Antibody Fv designs against a VOC domain-containing protein

Target sequence (residues written without a prefix): MKRLWTIIGVDDVATSFRWYQTLLGLPPSQPAHDDFGQILDGDGTVLLCLHAWGEHDHPSLHSPAHATPGNGLLLFFRIDDFDAALERARTLVPVLDAEPGINPNTGTAEFALSDPDGYRVMISAQ

Starting Fv (heavy chain H: and light chain L:, each numbered sequentially): VH: EVQLVESGGGLVQPGGSLRLSCAASGYSISSHPIHWVRQAPGKGLEWVGYNNAGYGETNYNEKFKGRFTISSDKSKNTAYLQMNSLRAEDTAVYYCSRGGTGGKLDYWGQGTLVTVSS VL: DIQMTQSPSSLSASVGDRVTITCRASQAIDRLLAWYQQKPGKAPKLLIYSTYYLRTGVPSRFSGSGSGTDFTLTISSLQPEDFATYYCQESEDYPYTFGQGTKVEIK

Co-folded model of the target and the binder:
């Protein structure tokens, strides 16, 4: 079995950690380190990893190259509590990037918003 | 705690040169770029340029290209603004600031005054 | 170059007032707008970035909104420490540009 761990660079791990926990309806907790945190689903599956910018063994995480990181990256979460997630998302941002609508390719409802660092996030019904 | 401290300002004659320093502490200048912003007395803010020591990238407001040079020294955790061919209109407080995602300037130094006058 | 035009240039208000400052970009920008507060003799202080995200430690009476070319900073109930000059700044393109500033004065 193969697993994917996506790691994104962020300005503030604690801020992003709380933001994703709120969006995804996960129990409040603390990141394991000041400079790194994992967003875990209820079964312990890693959904996303957050890493502070800085010099370390991962050159792609050293420093933001532009004001908006993640050109060509879309964080697409398929969830089982879509309506509740929409309500939580409206507490995080005053305006969504895309209001709820049906994706013609999947036939499921989805909406979009931008996280504190500008990464584009999509939430979809299953 | 992130801190930025500018130094090197002073009085200089037109046509002269000055080198400003921005000493950073509490973070590495290779993790976030340093921007230079100036403010003439009683005026608003004007972006001068930045250096991203992590990628070795520098960019300038075209207005200053050829006269100002922005650089950094990672070993001293310090950014520099070299100003040449100074004119009276270059009189301003010069700030350095840390850049982050979203194009934000989240930490600022106290500023250093450059006065260009006979 | 993107030009940022703030309005009003200055305003007088009383403690407790709701204050609204607007910033207009010469072309559409994609939420890449920040707001700064500056008091006399001090460096600017970041309040809001990416249109609506508050910098940690900034009071919740500050909020930001807008899209396209029109952006707004709102102070819901003005406090004595809020009398200052406010600047918007775009980061869509180089050079980064600031609005000319809005001075908020006690009435």
């Amino acid at each position: 079995m193969k697993r994917l761990w996506t790691i994104i660079g962020v300005d503030d791990v604690a801020t992003s950690f709380r933001w994703y926990q709120t969006l995804l309806g996960l129990p409040p907790s603390q990141p394991a380190h000041d400079d790194f945190g994992q967003i875990l689903d209820g079964d312990g599956t890693v959904l996303l990893c957050l890493h502070a910018w800085g010099e370390h063994d991962h050159p792609s995480l050293h420093s933001p190259a532009h004001a908006t990181p993640g050109n060509g990256l879309l964080l697409f979460f398929r969830i089982d509590d879509f309506d509740a997630a929409l309500e939580r998302a409206r507490t995080l941002v005053p305006v969504l990037d895309a209001e709820p609508g049906i994706n013609p390719n999947t036939g499921t409802a989805e909406f979009a918003l931008s996280d504190p660092d500008g990464y584009r996030v999509m939430i979809s019904a299953q | 705690e992130v801190q930025l401290v500018e130094s090197g300002g002073g009085l200089v004659q037109p046509g002269g040169s000055l080198r400003l320093s921005c000493a950073a502490s509490g973070y590495s200048i290779s993790s976030h770029p340093i921007h230079w912003v100036r403010q003439a007395p009683g005026k608003g803010l004007e972006w001068v340029g930045y250096n991203n020591a992590g990628y070795g990238e520098t960019n300038y407001n075209e207005k200053f290209k050829g006269r100002f040079t922005i650089s950094s020294d990672k070993s001293k955790n310090t950014a520099y603004l070299q100003m040449n061919s100074l004119r009276a209109e270059d009189t301003a407080v010069y700030y350095c600031s840390r850049g982050g995602t979203g194009g934000k300037l989240d930490y600022w130094g106290q500023g250093t005054l450059v006065t260009v006058s006979s | 170059d993107i030009q940022m035009t703030q309005s009003p240039s200055s305003l007088s208000a009383s403690v407790g007032d709701r204050v609204t400052i607007t910033c207009r970009a010469s072309q559409a920008i994609d939420r890449l707008l920040a707001w700064y507060q500056q008091k006399p003799g001090k460096a600017p202080k970041l309040l809001i970035y990416s249109t609506y995200y508050l910098r940690t430690g900034v009071p919740s009476r500050f909020s930001g909104s807008g899209s396209g070319t029109d952006f707004t900073l709102t102070i819901s109930s003005l406090q004595p420490e809020d009398f200052a000059t406010y600047y918007c700044q775009e980061s869509e393109d180089y050079p980064y540009t600031f609005g000319q500033g809005t001075k908020v004065e006690i009435k």

All structures and changes in binding described here are predictions, not measurements.

Trial 1 is H:K104Y, which replaces a CDR-H3 lysine that forms a salt bridge with target D11. The variant is predicted to bind far less strongly than the starting design. The tyrosine makes no stable contact with the target. The lost charge pairing is the likely cause, especially as the binder's own acidic H:D106 also lies near D11.

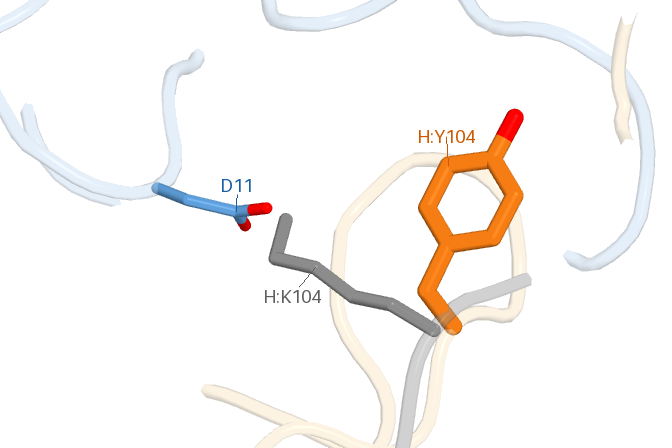
H:K104Y beside target D11, with the old side chain in gray, the new one in orange and target residues in blue. These views use one predicted model apiece and draw its polar contacts as dashes; the text counts only contacts that most of the models share.

Trial 2 combines H:T101I/L:R31K/L:Y53N. H:T101 in CDR-H3 hydrogen bonds to D11 and D117 and rests against them, W53, P64 and P69. L:R31 in CDR-L1 pairs with D97 and hydrogen bonds to S114. L:Y53 in CDR-L2 hydrogen bonds to W19 and the S114 backbone and lies against D115 and P116. The predicted effect on binding is strongly detrimental. No reliable complex is modelled, and with three well-connected residues changed together, none can be singled out.

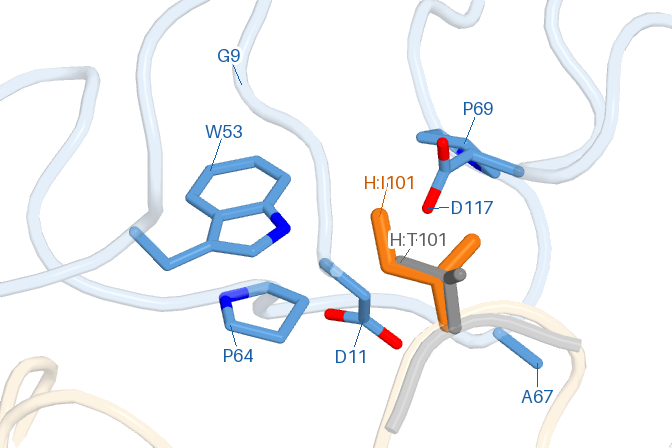
H:T101I among target D11, W53, P64, P69 and D117.

Trial 3, H:P33N, changes a CDR-H1 proline that only grazes S63. With this mutation the binder is expected to bind less strongly. The asparagine finds no lasting contact, and H:N52 loses its hydrogen bond to the P64 backbone. The rigid proline may help position the residues around it.

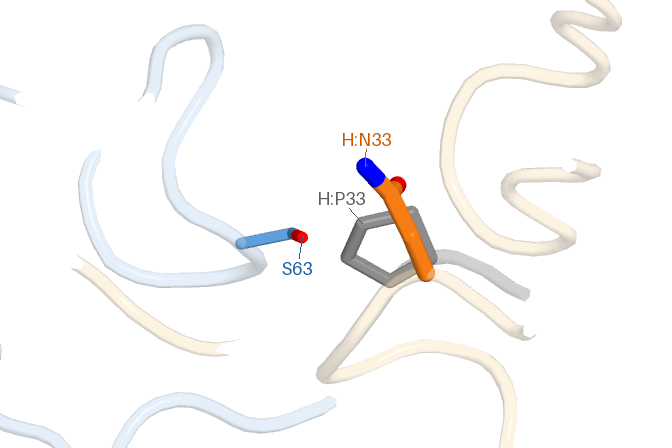
H:P33N beside target S63.

In trial 4, H:N52T replaces the CDR-H2 asparagine that hydrogen bonds to S63 and the P64 backbone. Predicted affinity falls. Threonine hardly reaches S63, and both H:S31 and H:Y55 lose their hydrogen bonds to that residue. The shorter side chain probably gives up the polar contacts with this target loop and offers little packing in return.

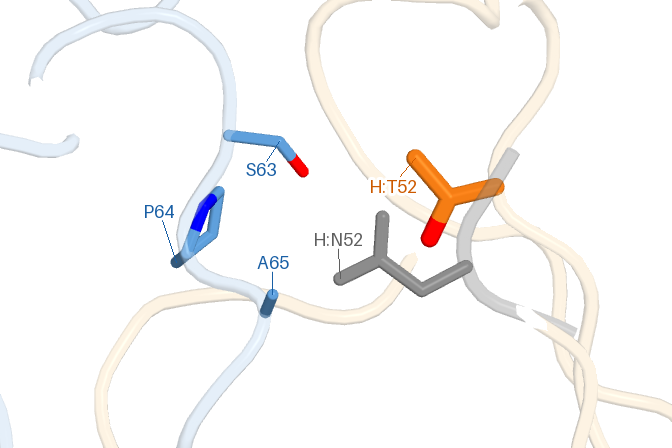
H:N52T beside target S63, P64 and A65.

Trial 5 evaluates H:G100E, at a CDR-H3 glycine in marginal contact with D11. The result is predicted to be a far looser binder than the working design, still the starting sequence. No dependable pose emerges. A glutamate here would plausibly crowd the loop and bring negative charge close to D11.

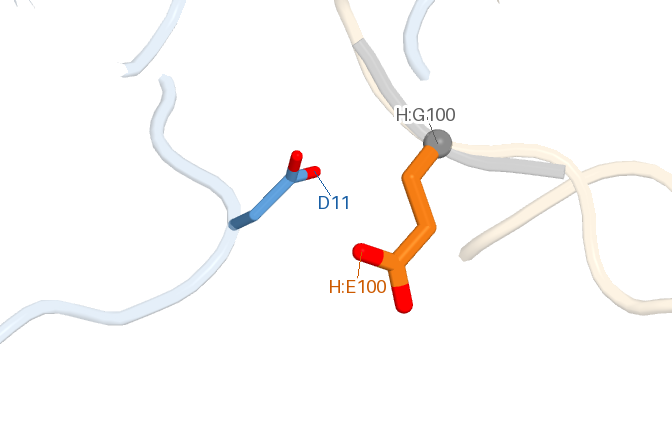
H:G100E beside target D11.

Trial 6, L:Y53L, changes only the tyrosine that links W19, S114, D115 and P116. In the prediction, the variant seems to bind less strongly than the working design. Leucine keeps just the packing against P116, and L:R31 now sits near the like-charged R120. Lacking the ring and hydroxyl, leucine probably cannot span the site or supply its hydrogen bonds.

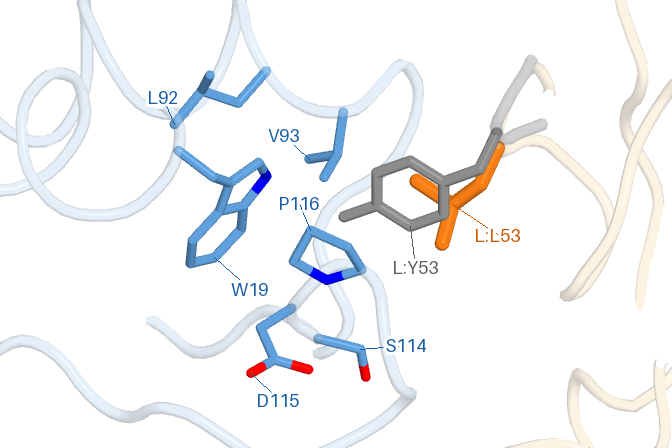
L:Y53L with target W19, S114, D115 and P116.

Trial 7 is H:S31K/H:P33E/L:T56Q. H:S31 in CDR-H1 rests on W53 and hydrogen bonds to S63 through its backbone, H:P33 grazes S63, and L:T56 in CDR-L2 skims D12 and T15. The computed effect on binding is detrimental. The lysine lies against W53 and G54, while the glutamate and glutamine make only glancing contacts. H:H32 loses its hold on D11 and W53, and H:S30 its packing against E55. This suggests a disturbed CDR-H1, though the individual effects cannot be separated.

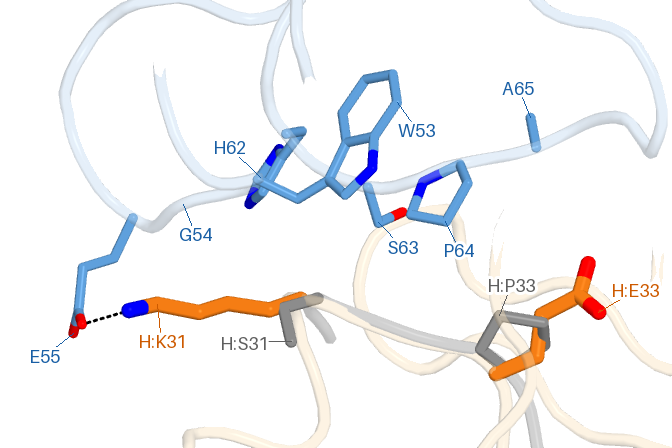
H:S31K and H:P33E near target W53, G54, S63, P64 and A65.

Trial 8, L:Y53R, puts arginine in place of the tyrosine that hydrogen bonds to W19 and S114 and covers D115 and P116. So edited, the binder is expected to bind much less strongly. The complex cannot be modelled with confidence. A flexible, charged side chain is probably a poor substitute for a flat ring in this partly nonpolar site.

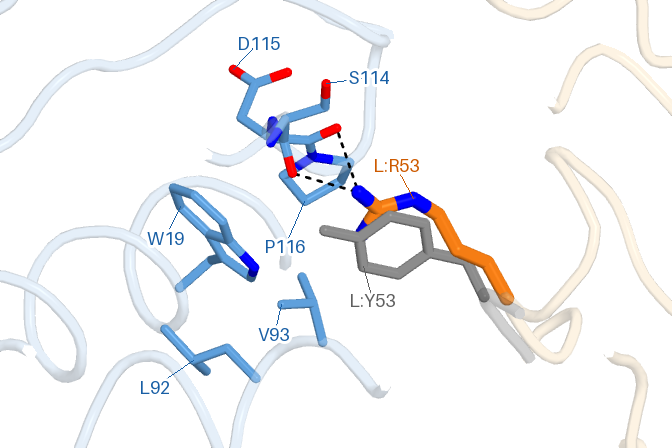
L:Y53R with target W19, V93, S114, D115 and P116.

Trial 9 modifies CDR-H3 through H:G102P, at a glycine whose backbone hydrogen bonds to that of A67. Predicted affinity rises, and this becomes the working design. Proline packs against D117 and G118, while H:G103 takes over the backbone bond to A67. H:T101 also gains a hydrogen bond to W53, although its packing on D11 and the bond from H:S31 to S63 are lost. The likely benefit is added contact surface, perhaps helped by a stiffer loop.

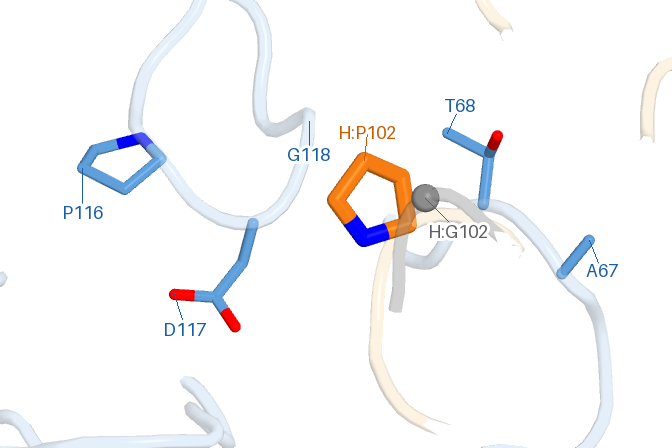
H:G102P with target A67, D117 and G118.

Trial 10 evaluates H:N52L on this new background, replacing the asparagine bonded to S63 and the P64 backbone. The result is predicted to be a much looser binder than the working design. Leucine rests against S63, and H:Y55 trades its packing on S63 and A65 for packing and a hydrogen bond with H62. In this setting, the new contacts apparently do not repay the lost ones.

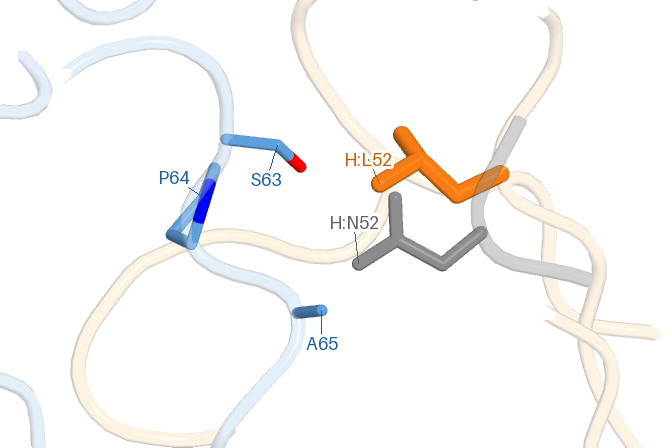
H:N52L beside target S63, P64 and A65.

Trial 11 is H:T101K, at the threonine that now hydrogen bonds to D11, W53 and D117. The variant appears, by prediction, to bind far less strongly than the working design. No credible pose is found. Lysine might look suited to two aspartates, but it is probably too long for a pocket enclosed by W53, P64 and P69.

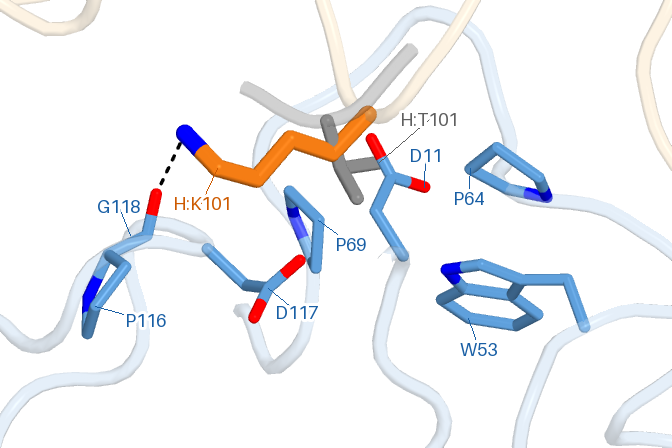
H:T101K among target D11, W53, P64, P69 and D117.

Trial 12, L:Y52D, replaces a CDR-L2 tyrosine lying against V93 and P94. The predicted effect on binding is highly detrimental. Aspartate retains only the P94 contact. It likely covers this nonpolar patch poorly, and it adds negative charge in the neighborhood of D97.

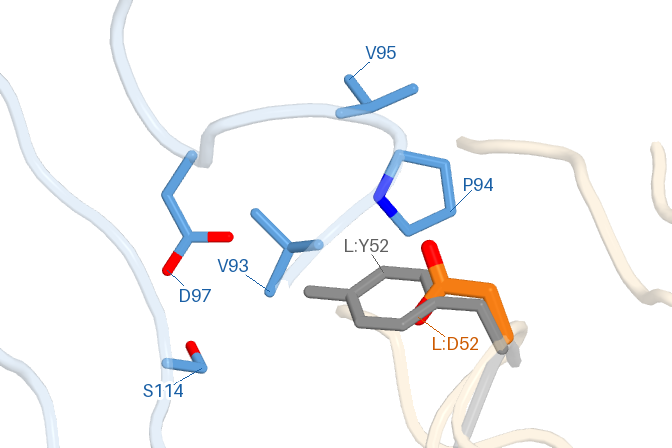
L:Y52D with target V93, P94 and D97.

Trial 13 combines H:T101S/L:L32R/L:Y52W. H:T101 sits between D11 and D117, L:L32 in CDR-L1 just brushes T68, and L:Y52 covers V93 and P94. With these mutations the binder is expected to bind less strongly. Serine keeps the hydrogen bonds but loses P64, and H:P102 loses G118. The arginine packs and hydrogen bonds with T68, and the tryptophan extends to V95. Looser CDR-H3 packing may outweigh these additions, but the contacts do not settle which mutation is responsible.

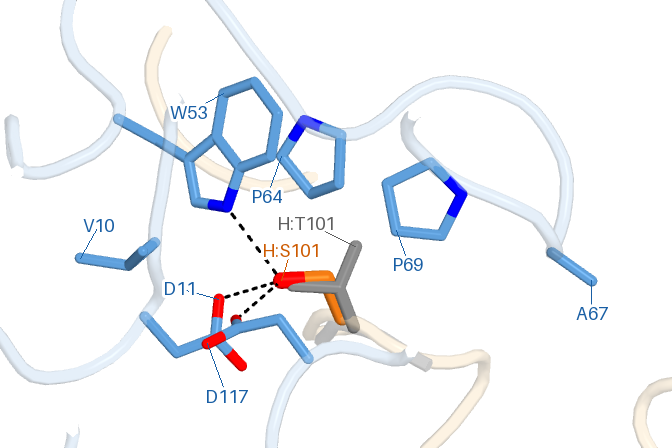
H:T101S among target D11, W53, P64, P69 and D117.

Trial 14 modifies the binder through H:H32R/H:P102T/L:Y94L. H:H32 in CDR-H1 hydrogen bonds to D11 and rests on W53, H:P102 lies against D117 and G118, and L:Y94 in CDR-L3 has no regular target contact. Predicted affinity rises, and all three mutations enter the working design. The arginine forms a salt bridge with D11, hydrogen bonds to its backbone and packs against it and P64. The threonine keeps the D117 contact, and the leucine makes no steady contact. H:T101 and H:K104 gain packing on D11, as does L:Y49 on P116, while the backbone bond to A67 is lost. A second positive charge at D11 is an attractive explanation, but no variant isolates it.

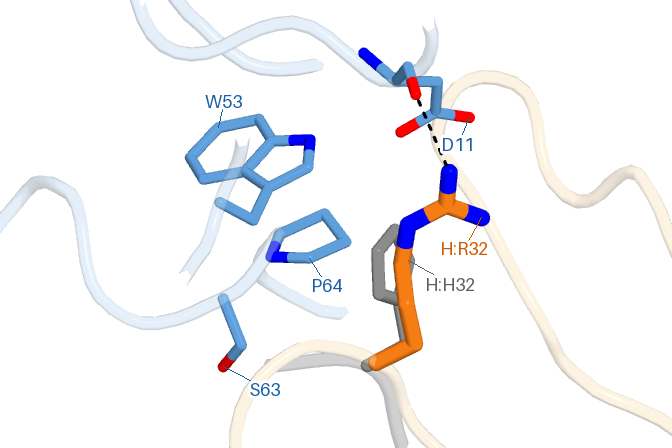
H:H32R with target D11, W53 and P64.

Trial 15 evaluates H:Y55N/L:Y49F/L:Y52T. H:Y55 in CDR-H2 packs on S63 and hydrogen bonds to its backbone, framework residue L:Y49 touches P116, and L:Y52 covers V93 and P94. The result is predicted to be a looser binder than the working design. Phenylalanine preserves the P116 contact, but asparagine only skims S63, P64 and A65, and threonine loses V93. Giving up two aromatic rings plausibly costs contact surface, though their shares are unknown.

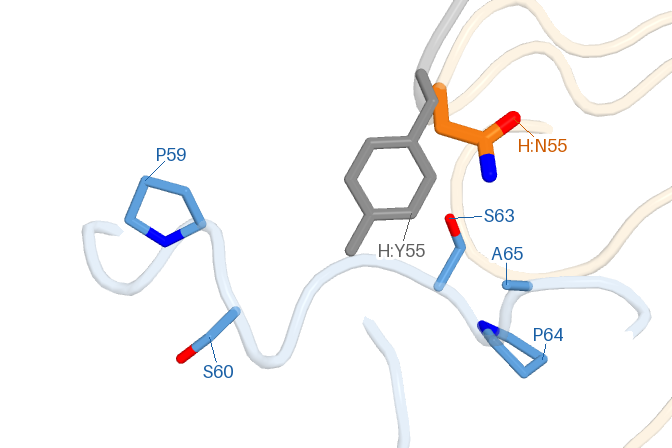
H:Y55N near target S63, P64 and A65.

Trial 16 applies H:N52L to the current working design, where the asparagine still hydrogen bonds to S63 and the P64 backbone. The variant is predicted to bind more strongly, and the mutation is kept. Leucine now packs against A65 as well as S63, H:Y50 also meets A65, and H:Y55 again engages H62. Some contacts go, including H:S31 with W53 and H:R32 with P64. Since the same mutation fares much worse in trial 10, the trial 14 mutations presumably let the target loop settle differently against leucine. The contacts only partly explain the reversal.

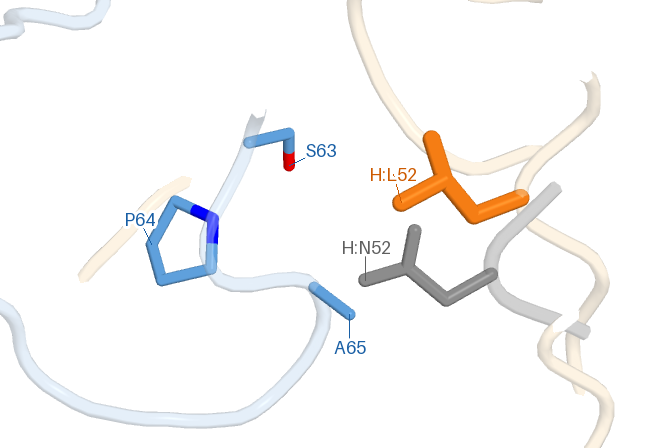
H:N52L beside target S63, P64 and A65.

The best design overall comes from trial 16. It carries H:H32R/H:N52L/H:G102T/L:Y94L and is predicted to bind far more strongly than the starting design, with a confidently modelled interface.

Final sequences: VH: EVQLVESGGGLVQPGGSLRLSCAASGYSISSRPIHWVRQAPGKGLEWVGYNLAGYGETNYNEKFKGRFTISSDKSKNTAYLQMNSLRAEDTAVYYCSRGGTTGKLDYWGQGTLVTVSS VL: DIQMTQSPSSLSASVGDRVTITCRASQAIDRLLAWYQQKPGKAPKLLIYSTYYLRTGVPSRFSGSGSGTDFTLTISSLQPEDFATYYCQESEDLPYTFGQGTKVEIK

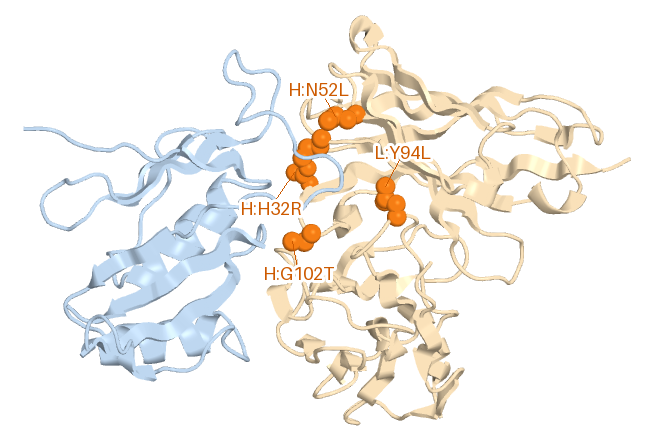
The final complex, with the target in pale blue, the binder in pale orange and side chains that differ from the start as orange spheres.

The predictions favor a binder that surrounds D11 with positive charge, from H:K104 and H:R32, and places a small hydroxyl-bearing residue, best represented by H:T101, between D11 and D117. Next to it, H:102 appears to benefit from a compact side chain against D117, either proline or threonine. On the light chain, they favor tyrosine at L:53 for W19 and S114 through P116, and tyrosine at L:52 over V93 and P94. Salt bridges from L:R31 to D97 and from H:K74 to E55 remain in the final model, though neither is tested alone.

Along the target loop from H62 to H66, the final model favors largely nonpolar packing from H:P33, H:Y50, H:L52, H:Y55 and L:L94, with hydrogen bonds from the two tyrosines. Leucine at H:52 is favored only with the trial 14 mutations present, so a rejected mutation can be worth retrying after the interface changes. The predictions argue against acidic residues at H:100 or L:52, a long side chain at H:101, and giving up H:K104, H:P33 or the ring and hydroxyl of L:Y53.